Scientist: The target is a CENP-V/GFA domain-containing protein from Alphaproteobacteria, possibly just one domain of it, and we start from a 64-residue minibinder.

Target: MTNTYSGQCACKAVRITAKGDPVAELHCQCTHCQLRSGTGHSSFIVFAGEDAVTTSGEVRSWSVIADSGNEKHHTFCPRCGTPIHVTSPANPGITAISAVLLDKADRFAPTFVAYASRGLPWDTLDPTLTRFDKAAAG

Starting binder: SKFSVAELQVILWTLFDHPDDDYDFEEVLEEAREFYEAMSDEDKKVFLPFLKRYEEQYEKKKAS

Predicted complex (target, then binder):
Amino acid sequence: MTNTYSGQCACKAVRITAKGDPVAELHCQCTHCQLRSGTGHSSFIVFAGEDAVTTSGEVRSWSVIADSGNEKHHTFCPRCGTPIHVTSPANPGITAISAVLLDKADRFAPTFVAYASRGLPWDTLDPTLTRFDKAAAG
Amino acid sequence: SKFSVAELQVILWTLFDHPDDDYDFEEVLEEAREFYEAMSDEDKKVFLPFLKRYEEQYEKKKAS
Repeated sequence: MTNTYSGQCACKAVRITAKGDPVAELHCQCTHCQLRSGTGHSSFIVFAGEDAVTTSGEVRSWSVIADSGNEKHHTFCPRCGTPIHVTSPANPGITAISAVLLDKADRFAPTFVAYASRGLPWDTLDPTLTRFDKAAAG
Repeated sequence: SKFSVAELQVILWTLFDHPDDDYDFEEVLEEAREFYEAMSDEDKKVFLPFLKRYEEQYEKKKAS
């Protein structure tokens, strides 16, 4: 039996489903993720596969060009503003879903924190997670 | 050994493709090379195109 995940935005106009096991679960404390989430981090559950994630309903995307030159596409519900997922043409088939959308959000089990040096002191995360402040945490 | 190849791809994607750059990407690439050298031959085949893309992008940025 293949694992399935489902969830929806705050106004329920956008639904998302994912099939299979996630390939990564993380927090990101970069400034951009703070602004998009409205708190000190964003949380992502990541799936791989061109058919792993299906989104229904009207969505809108916002794109940024990273310093690497690669695009990141941030998809959200245009009705309620809920962030849905992040994708990139440079990494086709990789979808980072906002973890709190999913019905199984209480089962979210992050293993690392990206941009941990940018964390805010009032937003304390699990200190046992592997931290990437710059390049790598040992 | 700590992370799967897929997790390493997500880690590098998250750290390397950041819109505001005050981060040392050379350190990120050094970590990625160490993971690559420790991988099985099968994993190396999957990861190598990903690693080469970021190396090439970094070299272009450094030269400009």

Where is the site?

Colleague: The binder's first helix lies across a largely nonpolar target surface including V23, A24, V46, I94, F112 and F132. The following loop reaches target D67, Y115 and R118, and the third helix meets target N70, A90 and N91. All structures here, and every rise or fall in binding, are computed predictions that no measurement has confirmed.

Scientist: The first candidate has F to L at position 16 and D to E at 20. Helix residue F16 rests against target S68, and loop residue D20 grazes target R118.

Colleague: Computed binding holds level, so the start remains the running best. E20 forms a salt bridge with target R118, but L16 only brushes the target and binder Y23 loses contacts. These may cancel out.

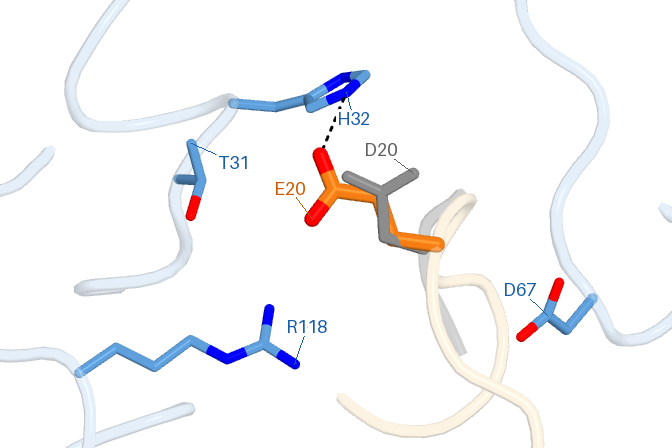
D to E at position 20 near target T31, H32, D67 and R118, with the old side chain gray, the new one orange and target residues blue. Here and below, any dashes link polar atoms that lie close in one sampled model; some don't hold up in repeat predictions, and the text doesn't count them.

Scientist: What about F to N at 3 and Y to F at 54? F3, ahead of the first helix, lies against target T130 and F132. Y54, in the third helix, skims target N70 and N91.

Colleague: The modelled interaction gets weaker, with no reliable placement of the binder. Losing an aromatic ring beside target F132 could be costly, though Y54's hydroxyl goes too.

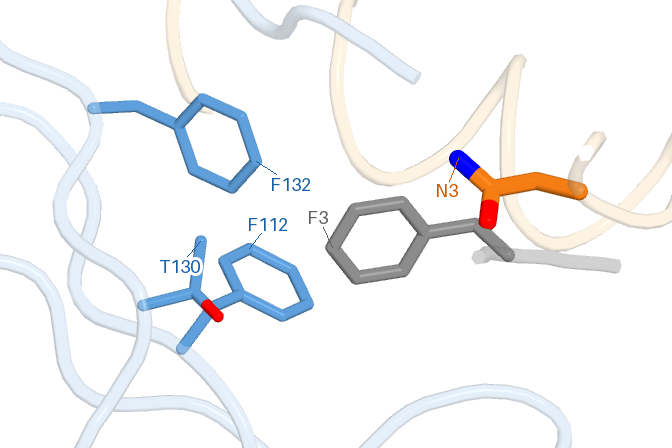
F to N at position 3, with target F112, T130 and F132.

Scientist: Next come A to T at 6, E to D at 7 and E to Q at 31. A6 touches target V23, E7 touches target A24 and hydrogen-bonds to target T111, and second-helix E31 has no lasting contact.

Colleague: That candidate is inferior by the score, and its position is uncertain. Threonine and aspartate both favor helices less than the residues they replace, which might unsettle the first helix.

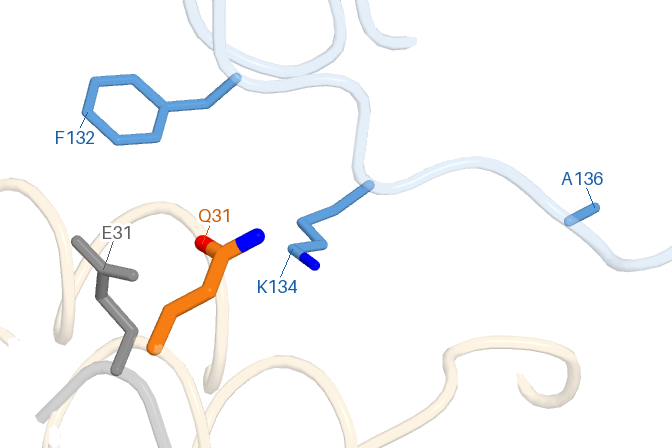
E to Q at position 31, with target F132, K134 and A136.

Scientist: And V to W at 10, H to I at 18 and K to Y at 61? V10 meets target A24 and V46. H18 contacts target C30 and Y115 and bonds backbone to backbone with target D67, which also forms a salt bridge with third-helix K61.

Colleague: Computed binding goes down, and no dependable complex emerges. Tryptophan may be too bulky at 10, but any of the mutations could be responsible.

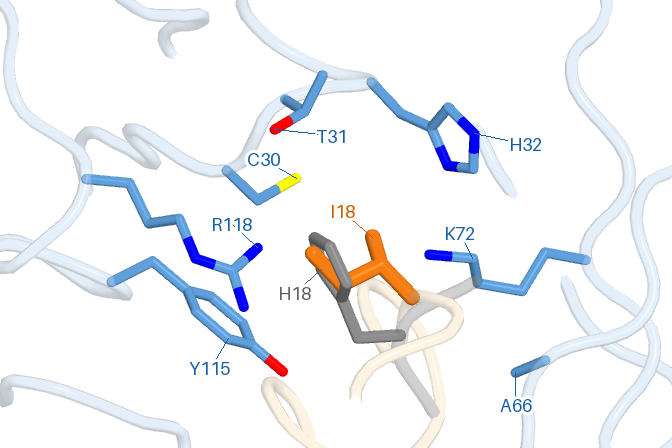
H to I at position 18, with target C30, A66 and Y115.

Scientist: Suppose we take F to K at 3 and I to V at 11. Both original residues touch target F132, and I11 also meets target F112.

Colleague: It is less likely to bind, by the model, which cannot place it confidently. As with asparagine, a polar side chain at 3 may suit this aromatic patch poorly.

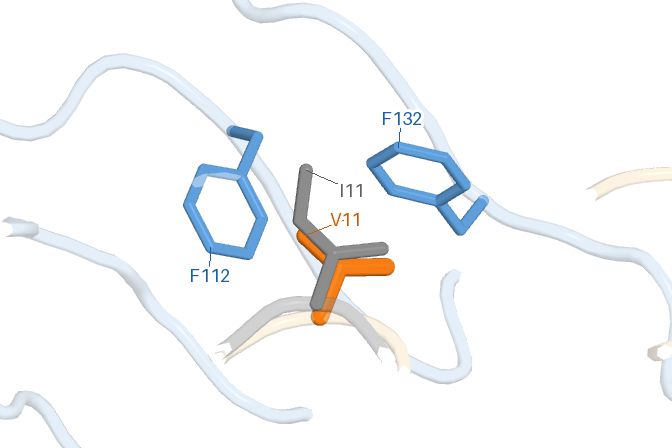
I to V at position 11, with target F112 and F132.

Scientist: In the loop, how about D to A at 17 and Y to W at 23? D17 hydrogen-bonds to target S68 and N70, while Y23 lies along target Y115 and D133 to A135.

Colleague: The modelled interaction weakens, leaving the arrangement unresolved. Alanine cannot make those side-chain hydrogen bonds, and tryptophan may crowd its neighbors. The effects can't be separated.

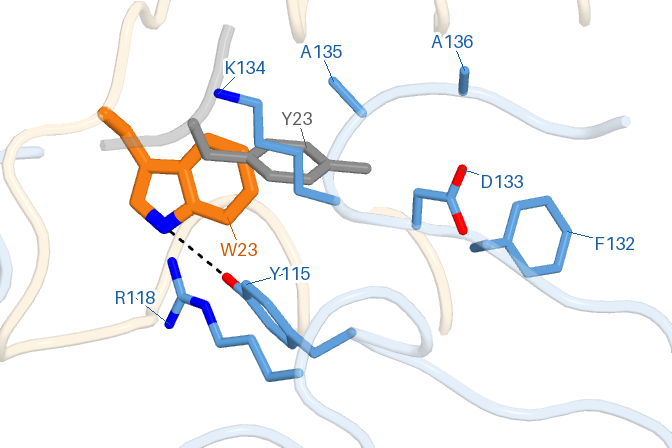
Y to W at position 23, with target Y115, K134 and A135.

Scientist: Now E to K at 7, F to I at 25 and K to Q at 61. E7 bonds to target T111, second-helix F25 grazes target D67, and K61 pairs with that aspartate.

Colleague: This one is inferior by the score, again without a trustworthy structure. Lysine cannot accept a hydrogen bond as glutamate does, and glutamine cannot form a salt bridge, so either may contribute.

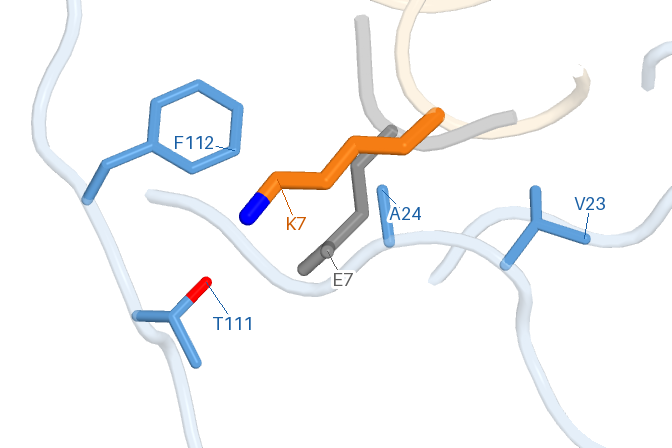
E to K at position 7, with target A24, T111 and F112.

Scientist: What happens with E to A at 27 and R to A at 53? Second-helix E27 skims target K134 and A135. Third-helix R53 hydrogen-bonds to target N91 and the backbone of target A90.

Colleague: Computed binding hardly moves, and the start stays. Neither alanine keeps a steady contact, which suggests arginine's bonds add little here.

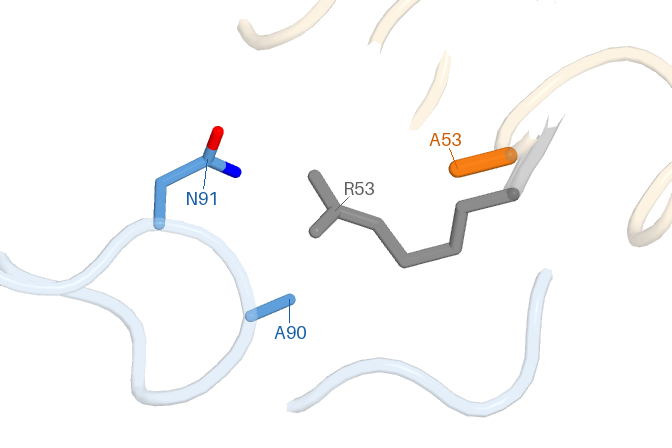
R to A at position 53, with target A90 and N91.

Scientist: Then V to I at 10, F to M at 50 and R to K at 53? V10 sits on target A24 and V46, third-helix F50 grazes target N91, and R53 bonds to target A90 and N91.

Colleague: Computed binding goes up, and all three mutations enter the running best. I10 additionally reaches target V23 and I94, K53 keeps the hydrogen bonds, and M50 stays marginal. Fuller nonpolar packing at 10 is a plausible reason, though it isn't isolated.

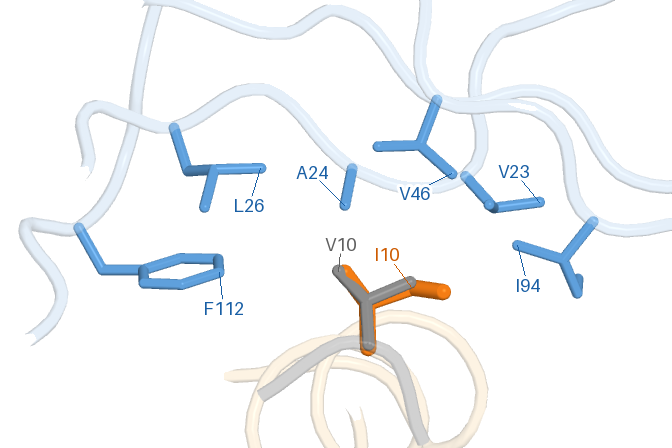
V to I at position 10, with target V23, A24, V46 and I94.

Scientist: From there, consider F to L at 35 and K back to R at 53. Second-helix F35 touches target F132, and K53 bonds to target A90 and N91.

Colleague: The modelled interaction gets weaker. L35 still meets target F132, but R53 makes no lasting contact, and binder I10 loses target V23. The smaller residue at 35 may support the interface less well.

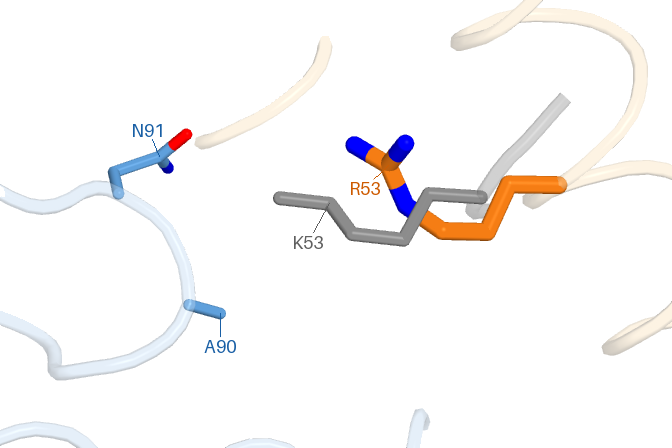
K to R at position 53, with target A90 and N91.

Scientist: What about K to P at 2, where lysine hydrogen-bonds to target T130, with K to T at 53, beside target A90 and N91?

Colleague: By the model, it is less likely to bind. Both positions lose their bonds, and binder Y54 loses one to target N91. Since alanine at 53 is tolerated in the starting design, the proline may share the blame.

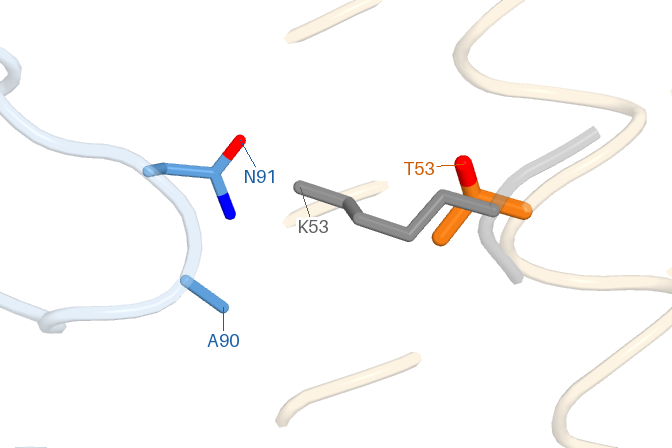
K to T at position 53, with target A90 and N91.

Scientist: Take F to L at 16 with F to V at 25. These rings lie against target S68 and D67, respectively.

Colleague: The score is about even, so the running best stands. L16 makes only glancing contact and V25 nothing steady, while binder K61 gains a salt bridge with target D67. Neither ring seems essential.

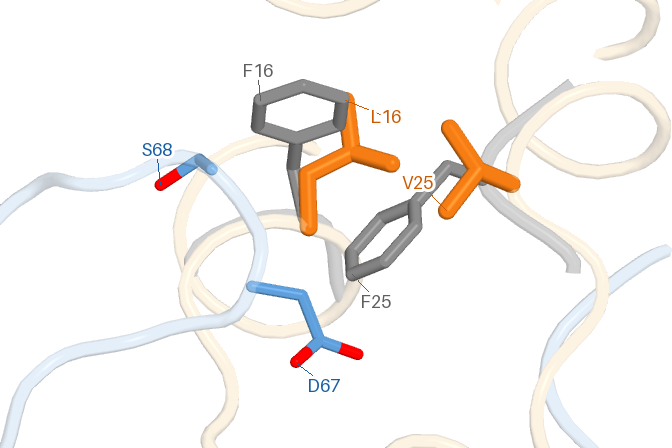
F to L at position 16 and F to V at 25, with target D67 and S68.

Scientist: And E to Y at 7 with D to Q at 22? E7 contacts target A24 and T111, and loop residue D22 forms a salt bridge with target R118.

Colleague: Computed binding goes down sharply. Y7 keeps those contacts and adds target F112, but binder F3 loses target T111 and F112, and Q22 merely grazes the arginine. The tyrosine may displace F3 while glutamine gives up the charge pairing.

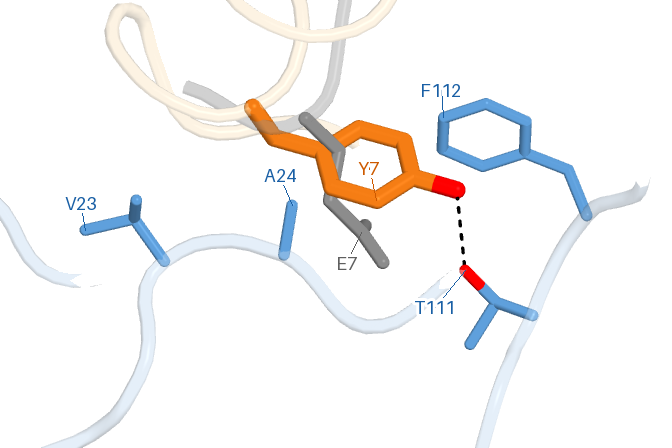
E to Y at position 7, with target A24, T111 and F112.

Scientist: Next is H to S at 18 with F to W at 35. H18 touches target C30, D67 and Y115, and F35 touches target F132.

Colleague: That is superior by the score and becomes the running best. S18 keeps target Y115, W35 keeps target F132, and binder D20 gains target C30 and T31. Serine may make room for the loop to settle, although the larger ring could also help.

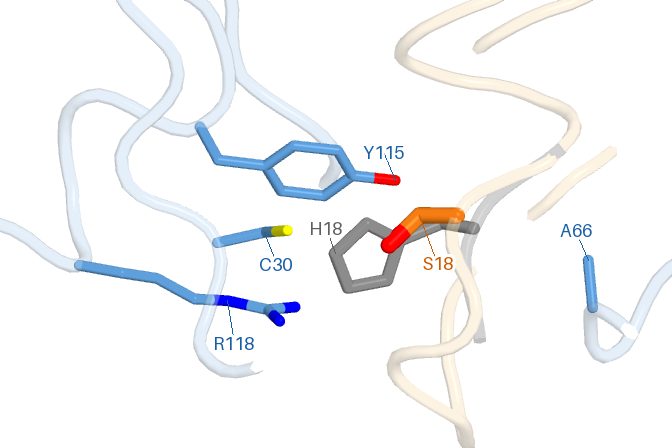
H to S at position 18, with target C30, A66 and Y115.

Scientist: How about D to P at 20 and E to K at 27? D20 now hydrogen-bonds to target T31 and H32 and pairs with target R118. E27 skims target A135.

Colleague: The modelled interaction is weaker. P20 just brushes target D67, and K27 remains peripheral. Proline lacks the carboxylate, so the lost polar network is a likely cause.

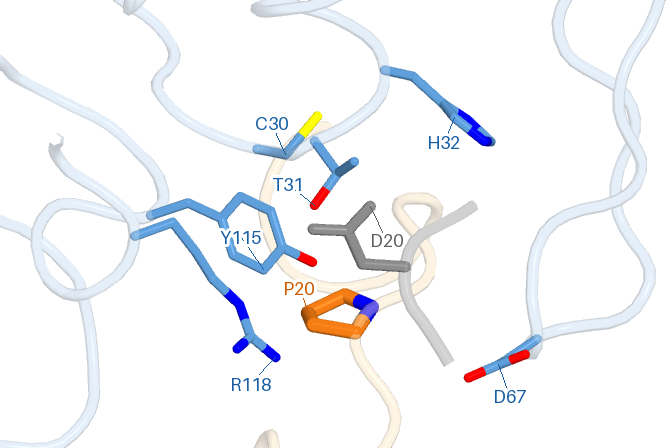
D to P at position 20, with target T31, H32, D67 and R118.

Scientist: What of I to V at 11 and Y to F at 23? I11 meets target F112 and F132. Y23 hydrogen-bonds to target R118 and lies along target K134 to A136.

Colleague: Computed binding is essentially unchanged, and neither is kept. V11 holds both contacts, while F23 loses the hydrogen bond and rests on target Y115 and K134. Valine's tolerance here points toward lysine at 3 as the trouble in their earlier pairing.

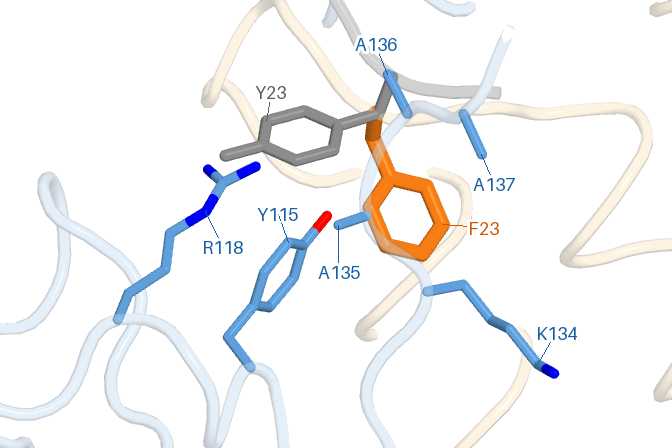
Y to F at position 23, with target Y115, R118 and K134.

Scientist: Now D to G at 21 and F to M at 25. Loop residue D21 sits near target D67, also negative, and F25 contacts target D67 and S68.

Colleague: It is more likely to bind, by the model, and both mutations join the running best. G21's backbone hydrogen-bonds to target D67, M25 touches target S68, and binder S18 gains a bond to target Y115. Relief of charge repulsion probably contributes.

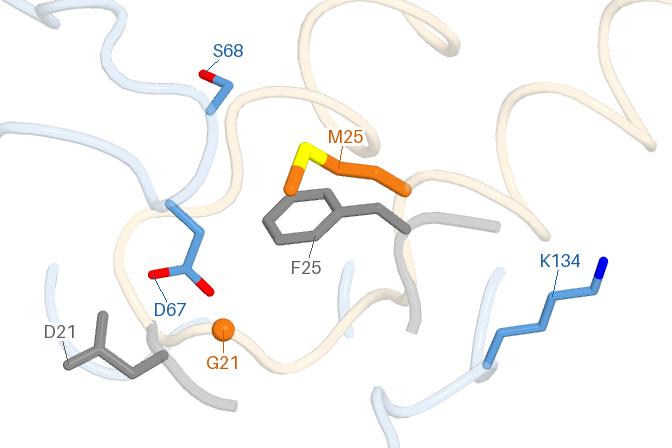
D to G at position 21 and F to M at 25, with target D67 and S68.

Scientist: Suppose we make S to E at 18 and G back to D at 21. Both original residues bond to target D67 through their backbones, and S18 also bonds to target Y115.

Colleague: Computed binding falls. E18 touches target C30 and Y115, but those hydrogen bonds disappear, and D21 only grazes target D67. Added negative charge near that aspartate is a reasonable suspect.

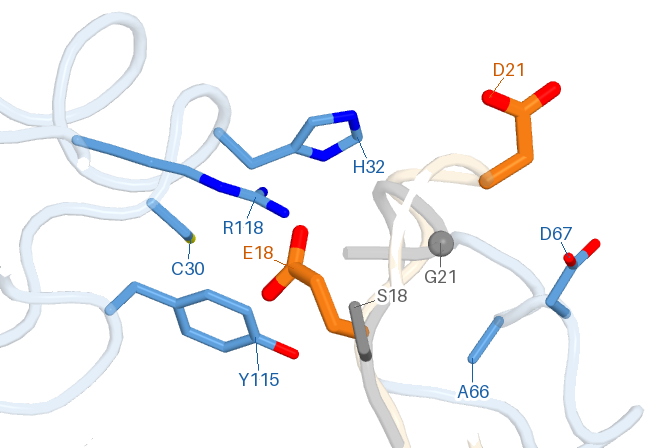
S to E at position 18 and G to D at 21, with target C30, D67 and Y115.

Scientist: And F to Y at 3, D to E at 20 and E to T at 27? F3 contacts target T111, F112, T130 and F132, D20 bonds to target T31, and E27 has no steady partner.

Colleague: The candidate is inferior by the score. Y3 hydrogen-bonds to target T130 but loses target T111 and F132. E20 bonds to the backbone of target T31 and H32, and T27 stays clear. Glutamate at 20 is tolerated in the first candidate, so poorer packing at 3 may matter more.

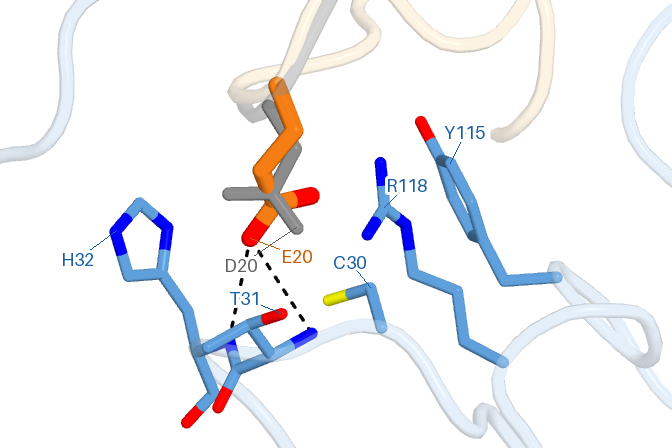
D to E at position 20, with target T31, H32 and R118.

Scientist: Which design is best overall?

Colleague: The one carrying I10, S18, G21, M25, W35, M50 and K53. Its computed binding is far above the start's, and its interface is predicted with confidence.

Its sequence: SKFSVAELQIILWTLFDSPDGDYDMEEVLEEAREWYEAMSDEDKKVFLPMLKKYEEQYEKKKAS

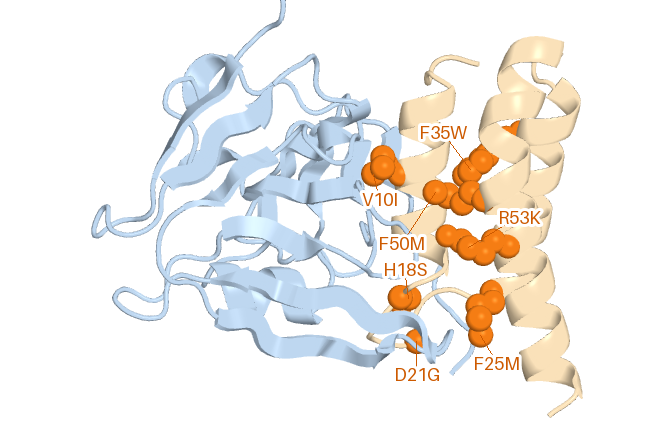
The whole final complex, with the target pale blue, the binder pale orange and side chains that differ from the start as orange spheres.

Scientist: So what does this target want from a binder?

Colleague: Mutations come in groups, so single-position preferences are inferences. The predictions favor nonpolar packing: phenylalanine at 3, isoleucine or valine at 11 and a large aromatic at 35 around target F132, with isoleucine at 10 against target V23, A24, V46 and I94. Binder W13, never varied, lies against target K72, S88 and I94.

In the loop, they favor small, uncharged residues at 18 and 21 near target D67, an aromatic at 23, and aspartates at 17, 20 and 22, facing target S68 and N70, T31, and R118, respectively. Glutamate at 7 and lysine at 53 supply flanking hydrogen bonds, while 16 and 25 look more forgiving.

They argue against polar replacements at 3, bulky rings at 7 or 10, proline at 20, losing the charge at 22, and extra negative charge beside target D67.